The target is an archaeal inorganic diphosphatase, an enzyme that hydrolyses pyrophosphate to phosphate. The chain shown may be a single domain of it.

Target sequence: MSMEEFDACIEMLAGSSLKHVYNEKLGKLVVHRKSAFPLPKNFNYGFIKGTLSHDGDPLDVFVMSSKRLRLGSTVKARAIGLLYVKDETGIDNKIMAVDSSDKTMGEILELSMLDKEKLNSLIYMLEHNKDGLKGRWTKVYSIGDSKKALLEIRASFKNFRNRNI

The site is made largely of loops, with some helix and strand residues, and is met by an 83-residue minibinder.

Starting binder sequence: QEEGEMTEEERKLEIKFRDKFLRQMIKKVAAENGGNQELKDELMDLADQWKDKVENAETQDEALDINDKYTLALFKVMKKAKQ

A model of the two together, with the target as the first chain:
């Protein structure tokens, strides 16, 4: 299988409602945001290292793993699709990926192979994560396959390499 | 077991925090739907069931399965209420 792997830094674990970020002044991870609902089993969230998306942040990724991952760790991952997402600030697409070291998850090649109800639960969580916050919203308006995800990832790597030009 | 697993103390704190947050969210959802008491009661019942099941879970995998089950149940009730 010809696979393009990337390094994902994990900011939020399966089952957690808390997103963490590294605070350089404190020298540790701190809570950045609370989610309305916990991440589903096997879904972890973070960013793809060495990328720059249109909003000036690294490209966001969900990483599926049957393994218990550690907050702040780096995991080698492979894209299986993406969610086309907008929020009140613009485009906020999310890559869907699997942990490359996980033999169980490694058999998943495309989002279409996932349990539909589980994927719908994740999408609902994304669309309602900001409920109750004035002027804040998120919408998932389409789903892309692994080829579309790879195009987004490659563009984000290029943006990062070119960030000072 | 120790790497990547929650300690018992961390697990208890996560459950306590989620219980508090979930009940606050349920009250807000009910208020946003005209103070619908039937909706509030149904969601609170699901929250009670979730808390009981997750507190008695024997493994992290079981706890995650319980979380997924009750999150889905809550979503279905909330989605139906918006129609």
């Amino acid at each position: 299988m010809s696979m393009e792997e990337f390094d994902a830094c994990i900011e939020m674990l399966a089952g957690s409602s808390l997103k963490h970020v590294y605070n350089e002044k404190l020298g540790k991870l701190v809570v950045h945001r609370k989610s309305a609902f916990p991440l589903p089993k096997n879904f972890n969230y973070g960013f793809i290292k060495g990328t720059l998306s249109h909003d000036g942040d690294p490209l966001d990724v969900f990483v599926m793993s049957s393994k218990r991952l550690r907050l702040g760790s780096t995991v080698k991952a492979r894209a299986i699709g993406l969610l086309y997402v907008k929020d009140e600030t613009g485009i906020d697409n999310k890559i869907m990926a699997v942990d490359s070291s996980d033999k169980t998850m490694g058999e998943i090649l495309e989002l279409s192979m996932l349990d539909k109800e589980k994927l719908n639960s994740l999408i609902y969580m994304l669309e309602h994560n900001k409920d109750g916050l004035k002027g804040r919203w998120t919408k998932v308006y389409s789903i892309g396959d692994s080829k579309k995800a790879l195009l987004e990832i490659r563009a984000s790597f290029k943006n990062f390499r070119n960030r000072n030009i | 077991q120790e790497e990547g697993e929650m300690t018992e103390e961390e697990r208890k704190l996560e459950i306590k925090f989620r219980d508090k947050f979930l009940r606050q969210m349920i009250k807000k959802v009910a208020a946003e739907n005209g103070g619908n008491q039937e909706l509030k009661d149904e969601l609170m019942d699901l929250a009670d069931q979730w808390k009981d099941k997750v507190e008695n879970a024997e493994t992290q995998d079981e706890a995650l399965d319980i979380n997924d089950k009750y999150t889905l149940a809550l979503f279905k009730v909330m989605k139906k209420a918006k129609q």

Binder helix 1 lies against target Gly15, Leu18 and the stretch from Lys34 to Pro38. Helix 3 meets target loop residues Phe37, Pro40 and Lys41, along with helical residues Glu117, Tyr124 and Met125. All structures and effects on binding described here are computed, not measured in experiments.

## Mutant 1: positions 68 and 72

Asp68Glu/Leu72Ser, in helix 3, is expected to reduce affinity relative to the starting design. Binder Asp68 rests against target Pro40 and Lys41 and hydrogen-bonds to the Lys41 backbone, while binder Leu72 touches target Glu117. The mutant has no reliably modelled pose, and either mutation could be responsible.

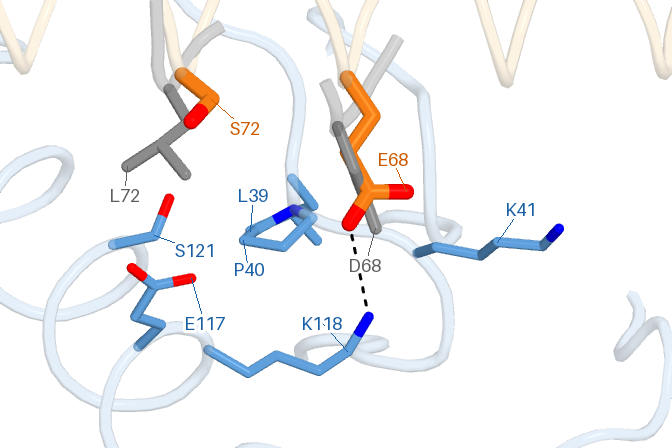
Asp68Glu/Leu72Ser near target Pro40, Lys41 and Glu117, with old side chains gray, new ones orange and target residues blue. In every panel, a dashed line is a polar contact in that particular model; only those that persist from model to model count as bonds in the text.

## Mutant 2: position 68

Asp68Glu alone is also expected to reduce affinity. Glutamate keeps the charge but adds a methylene group. Its placement is uncertain, but the extra length may spoil the hydrogen bond to the target Lys41 backbone, which cannot adjust as freely as a side chain.

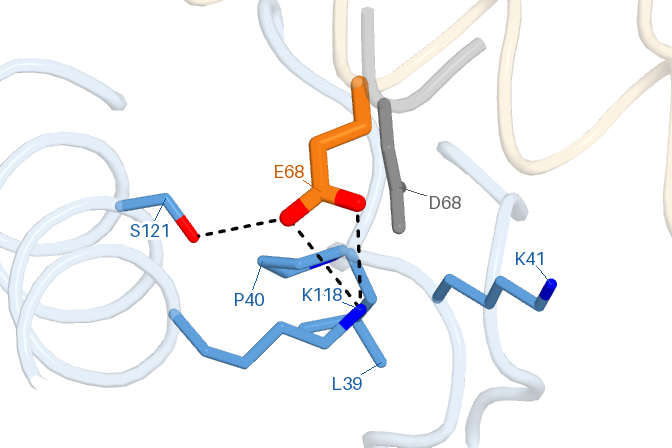
Asp68Glu beside target Leu39, Pro40 and Lys41.

## Mutant 3: positions 6 and 68

Met6Gln/Asp68Asn is expected to reduce affinity greatly. Binder Met6 sits in a loop without lasting target contacts, so suspicion falls on position 68, where asparagine keeps the size but removes the charge. This remains an inference, since the mutations come together and yield no dependable pose.

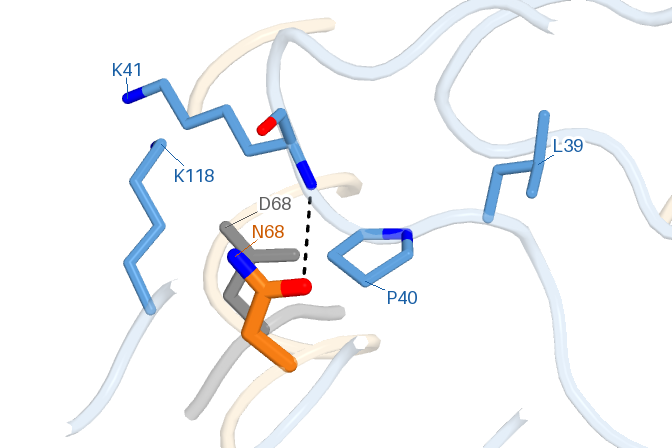
Asp68Asn near target Pro40, Lys41 and Lys118.

## Mutant 4: positions 64, 71 and 72

A large reduction in affinity is expected from Leu64Met/Thr71Trp/Leu72Lys. The original helix 3 residues touch target Lys41, Phe37 and Glu117, respectively. Tryptophan may be too bulky for the threonine's space, but with three mutations and an uncertain pose the cause stays open.

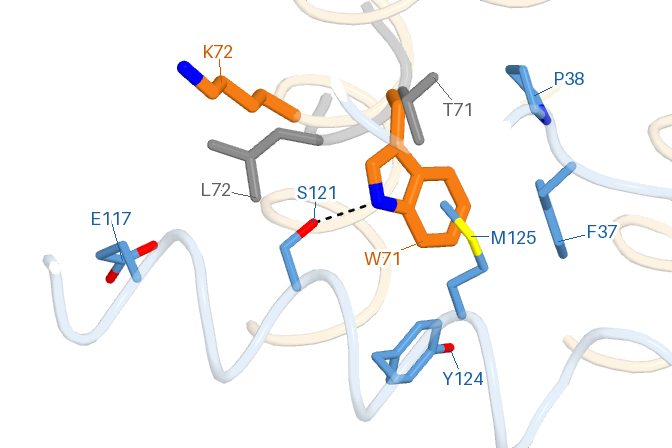
Thr71Trp/Leu72Lys with target Phe37, Pro38 and Glu117.

## Mutant 5: positions 14, 61 and 75

Glu14Lys/Asp61Trp/Phe75Tyr is expected to reduce affinity. Binder Glu14 only grazes target Gly15 to Ser17, as binder Asp61 does target Lys41, whereas binder Phe75 nestles among target Phe37, Tyr124 and Met125. Burying a hydroxyl there could be costly, though the charge reversal at position 14 may also matter. No trustworthy pose settles the question.

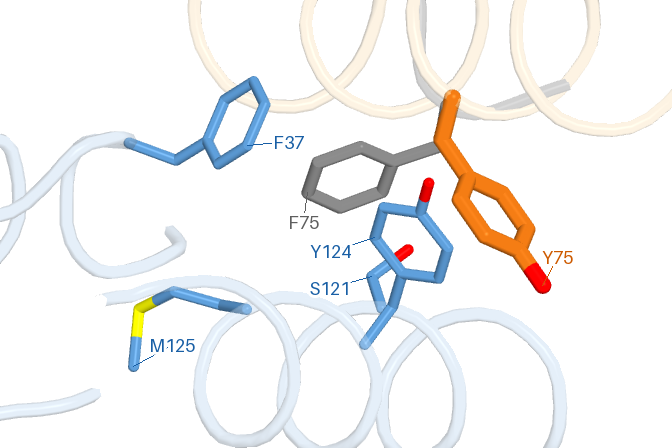
Phe75Tyr, laid onto the earlier design's pose, among target Phe37, Tyr124 and Met125.

## Mutant 6: position 68

Affinity is expected to drop sharply with Asp68Met. The new side chain cannot be placed with confidence, but methionine lacks the carboxylate that meets the target Lys41 backbone. Together, the substitutions here suggest a need for both short reach and negative charge.

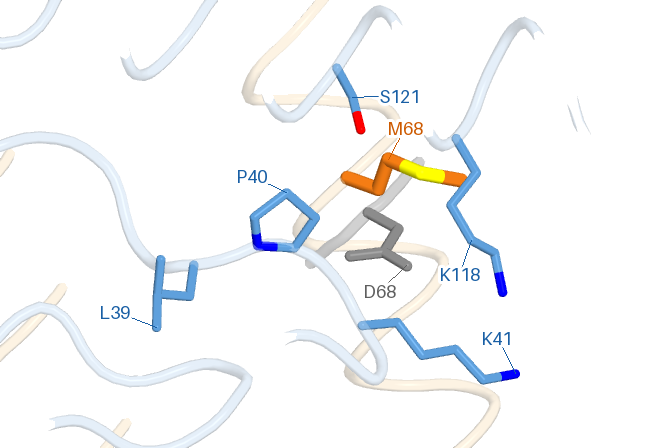
Asp68Met next to target Leu39, Pro40 and Lys41.

## Mutant 7: position 72

Leu72Phe is expected to leave affinity about the same. Either side chain touches target Glu117, whose charged end offers little to a larger hydrophobic group. Binder Asp61 gains a salt bridge to target Lys41 and binder Met78 reaches target Tyr124, without evident benefit. The starting sequence remains the best design so far.

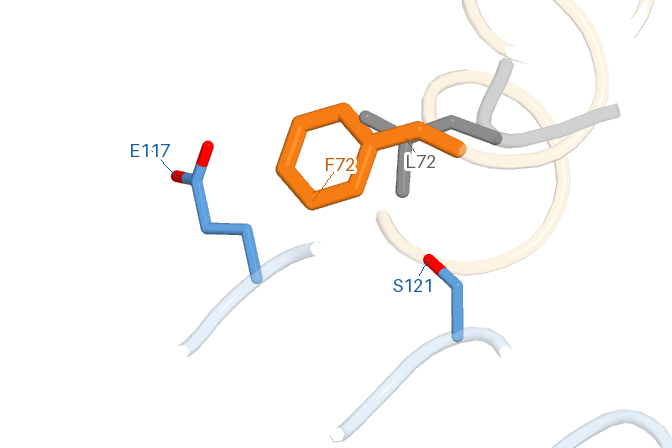
Leu72Phe beside target Glu117 and Ser121.

## Mutant 8: position 17

Phe17Ile, in helix 1, is expected to enhance affinity. Phenylalanine touches target Leu18 and Lys34, while isoleucine keeps only Lys34. The smaller residue may let the helix settle more comfortably. Binder Met78 also gains contact with target Tyr124, but does so in mutant 7 too, so the contacts give no clear explanation. Ile17 is carried forward.

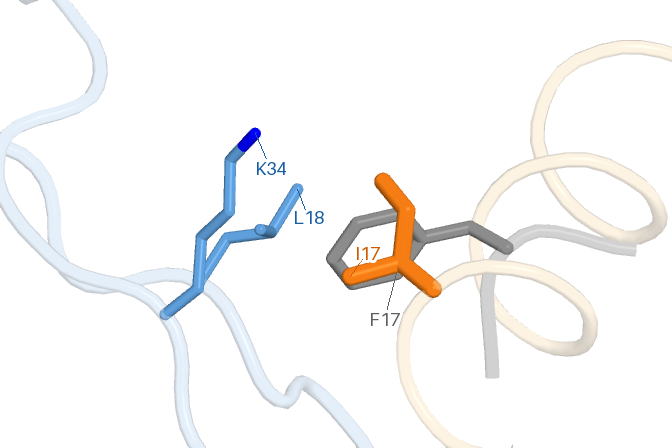
Phe17Ile with target Leu18 and Lys34.

## Mutant 9: positions 25 and 28

Added to that design, Met25Tyr/Lys28Asn is expected to enhance affinity greatly. In helix 1, Met25 touches target Phe37 and Asp131. Tyrosine keeps both, adds target Ala36 as binder Phe21 lets go of it, and hydrogen-bonds to the target His128 backbone. Binder residue 28 touches target Gly132 before and after.

A ring tipped with a hydroxyl plausibly suits this mix of nonpolar surface and available backbone, although the two mutations are not tested separately. Both are kept.

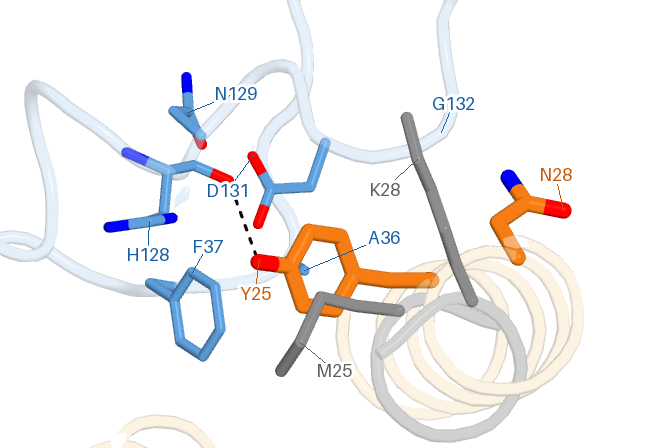
Met25Tyr/Lys28Asn near target Ala36, Phe37, His128, Asp131 and Gly132.

## Mutant 10: position 18

Enhanced affinity is expected from Arg18Gln, in helix 1. In the best design so far, the arginine only rests against target Pro38. Glutamine does the same and hydrogen-bonds to the target Gly15 backbone, while binder Phe75 loses contact with target Ser121. A shorter, neutral side chain may fit this loop better, but arginine makes a Gly15 bond in the starting model, so that bond is a doubtful explanation. Gln18 is retained.

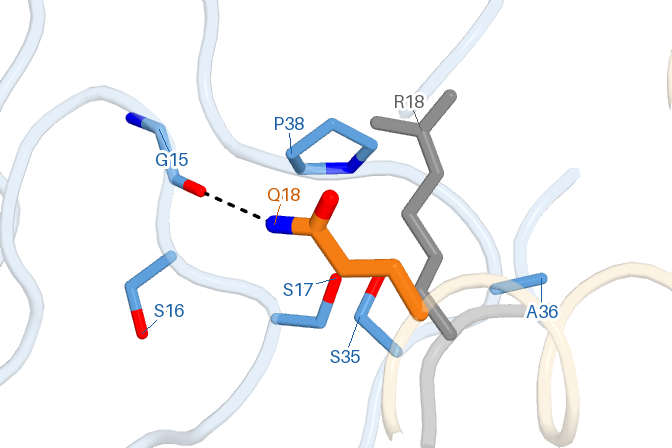
Arg18Gln alongside target Gly15 and Pro38.

## Mutant 11: positions 5 and 28

Glu5Arg/Asn28Met is expected to reduce affinity. Binder loop residue 5 only brushes target Arg68 in either form, though the charges now match. Met28 keeps the contact with target Gly132 and extends to Asp131, while binder Tyr25 switches its hydrogen bond from the target His128 backbone to Asp131 and loses Asn129. Disturbing the tyrosine may be the cost. Neither mutation is kept.

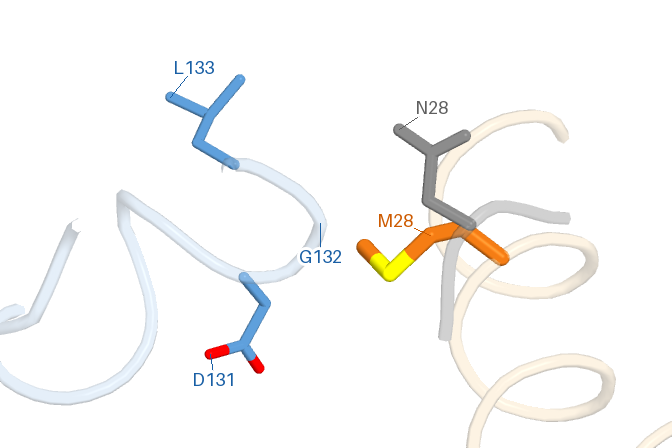
Asn28Met near target Asp131, Gly132 and Leu133.

## Mutant 12: positions 21, 32 and 64

Together, Phe21Val/Glu32Ala/Leu64Ile are expected to enhance affinity. In helix 1, Phe21 touches target Ser17, Leu18, Lys34 and Ser35, whereas valine sits on Lys34 and Ala36. Ala32 gives up a hydrogen bond to the target Gly132 backbone but removes a negative charge close to target Asp131. In helix 3, Ile64 keeps target Lys41 and adds Gly15.

Elsewhere, binder Glu14 and Ile17 pick up contacts with target Leu18 and Lys34, respectively, and binder Asn67 hydrogen-bonds to the target Gly15 backbone. Less repulsion and a closer fit may both contribute. All three mutations join the best design so far.

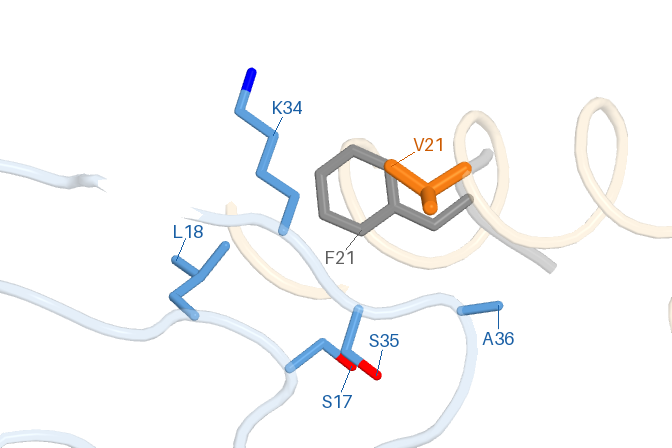
Phe21Val with target Leu18, Lys34, Ser35 and Ala36.

## Mutant 13: position 25

Tyr25Asn is expected to reduce affinity. Asparagine still touches target Ala36 and Phe37 but loses Asn129, Asp131 and the bond to the His128 backbone. Binder Val29 and Leu74 also lose contacts, while Leu22 and Gln60 gain some. This single mutation suggests that the ring's size and reach matter, and Tyr25 stays.

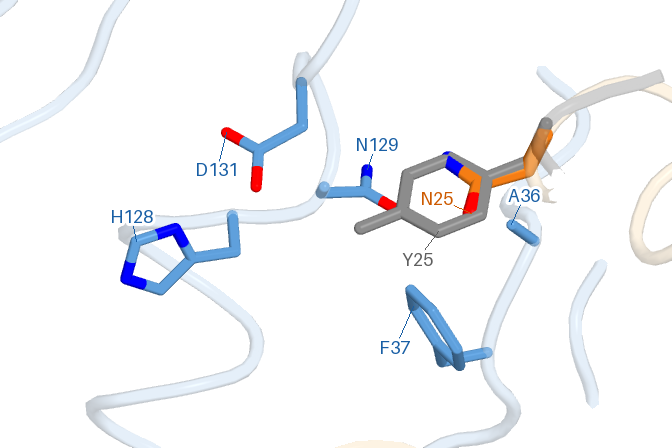
Tyr25Asn near target Ala36, Phe37, His128 and Asp131.

## Mutant 14: positions 60 and 64

Little change in affinity is expected from Gln60Asp/Ile64Val, in helix 3. Asp60 adds a salt bridge to the existing contact with target Arg68, and valine touches target Gly15 and Lys41 as isoleucine does. Binder Gln18 loses target Pro38. The new bridge may add little because binder Asp61 already pairs with that arginine. The mutations are not adopted.

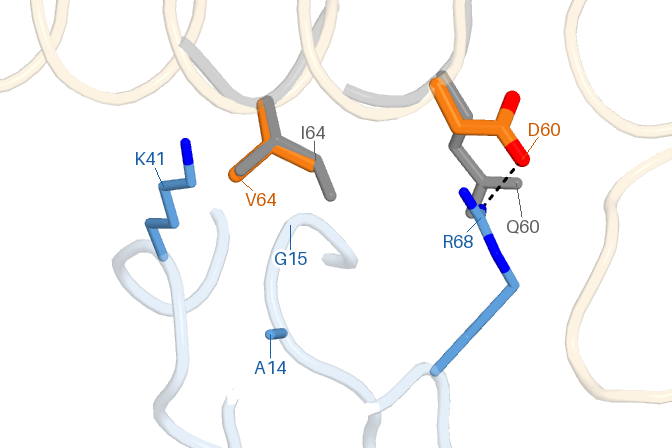
Gln60Asp/Ile64Val beside target Gly15, Lys41 and Arg68.

## Mutant 15: positions 61, 64 and 75

Asp61Asn/Ile64Leu/Phe75Met is expected to reduce affinity. Each helix 3 position loses a target partner: 61 its salt bridge with Arg68, 64 its contact with Gly15, and 75 its contact with Phe37. Met75 still touches target Tyr124 and Met125 and adds Ser121.

Binder Asn67 also loses its backbone hydrogen bond. Gains elsewhere, including a salt bridge from binder Asp68 to target Lys118, apparently do not compensate. No one mutation can be blamed, and none is kept.

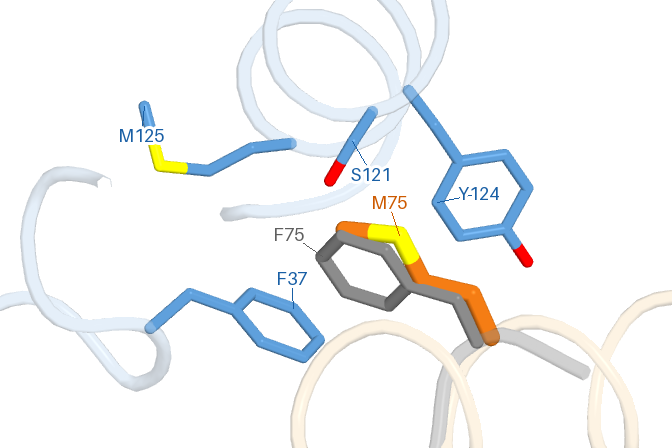
Phe75Met among target Phe37, Ser121, Tyr124 and Met125.

## Mutant 16: position 1

With Gln1Tyr, affinity is expected to stay essentially unchanged. Neither side chain at the binder's N-terminus makes lasting contact with the target, which probably explains the indifference. Gln1 remains.

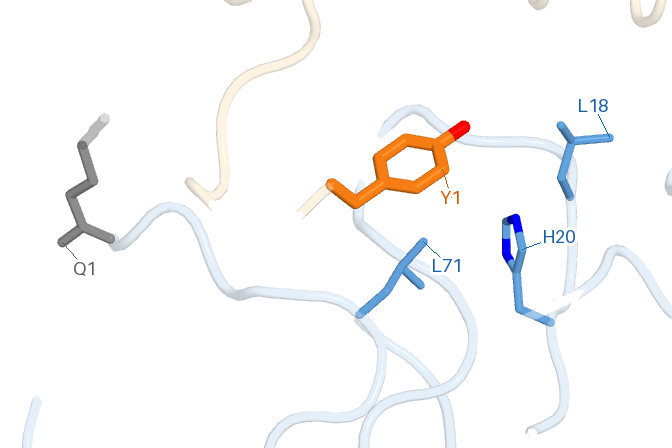
Gln1Tyr, with the old binder laid onto the new pose and target Leu18, His20 and Leu71 drawn.

## Mutant 17: position 61

Asp61Trp is expected to have little effect on affinity. It trades a salt bridge with target Arg68 for packing against target Lys41 and Arg68. Aromatic rings can lie favorably along such long, positive side chains, so the exchange may be about even. Asp61 stays.

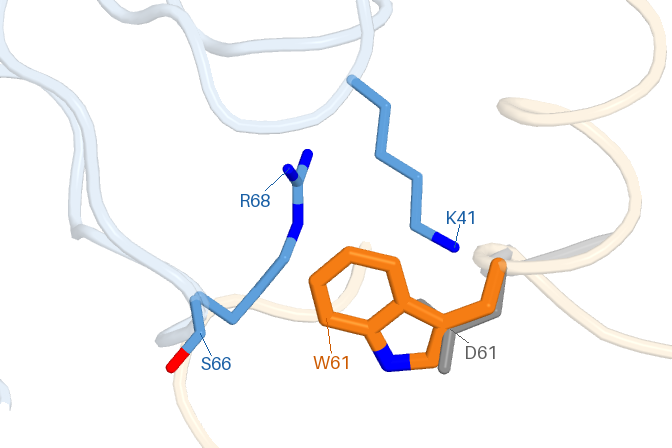
Asp61Trp near target Lys41, Ser66 and Arg68.

## What the target wants

The best design overall is mutant 12, which carries Phe17Ile/Arg18Gln/Phe21Val/Met25Tyr/Lys28Asn/Glu32Ala/Leu64Ile. Its interface is confidently modelled, and its predicted affinity is far higher than that of the starting design.

Final binder sequence: QEEGEMTEEERKLEIKIQDKVLRQYIKNVAAANGGNQELKDELMDLADQWKDKVENAETQDEAIDINDKYTLALFKVMKKAKQ

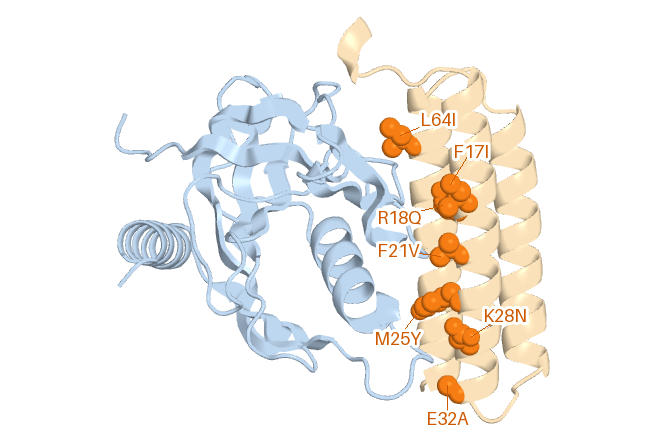
The final complex, with the target pale blue, the binder pale orange and side chains that differ from the start as orange spheres.

The predictions favor a short, acidic aspartate at binder position 68, bonded to the target Lys41 backbone, and a tyrosine at 25, spanning target Phe37 and the His128 backbone. Binder Thr71, Leu74 and Phe75 also surround target Phe37, with Phe75 reaching target Tyr124 and Met125. The case for keeping Thr71 and Phe75 rests on combined mutations.

Along helix 1, the predictions favor isoleucine at 17 and neutral glutamine at 18. As a group, they favor compact, branched side chains at 21 and 64 and a small, uncharged one at 32. Acidic binder residues complement target Lys41, Arg68 and Arg70, although an extra salt bridge need not help, and binder positions 1, 61 and 72 tolerate the aromatic replacements tried.

Above all, the predictions argue against lengthening or neutralizing binder Asp68 and against shortening Tyr25. More tentatively, they disfavor great bulk at binder position 71, replacing Phe75, and an acid at 32 next to target Asp131.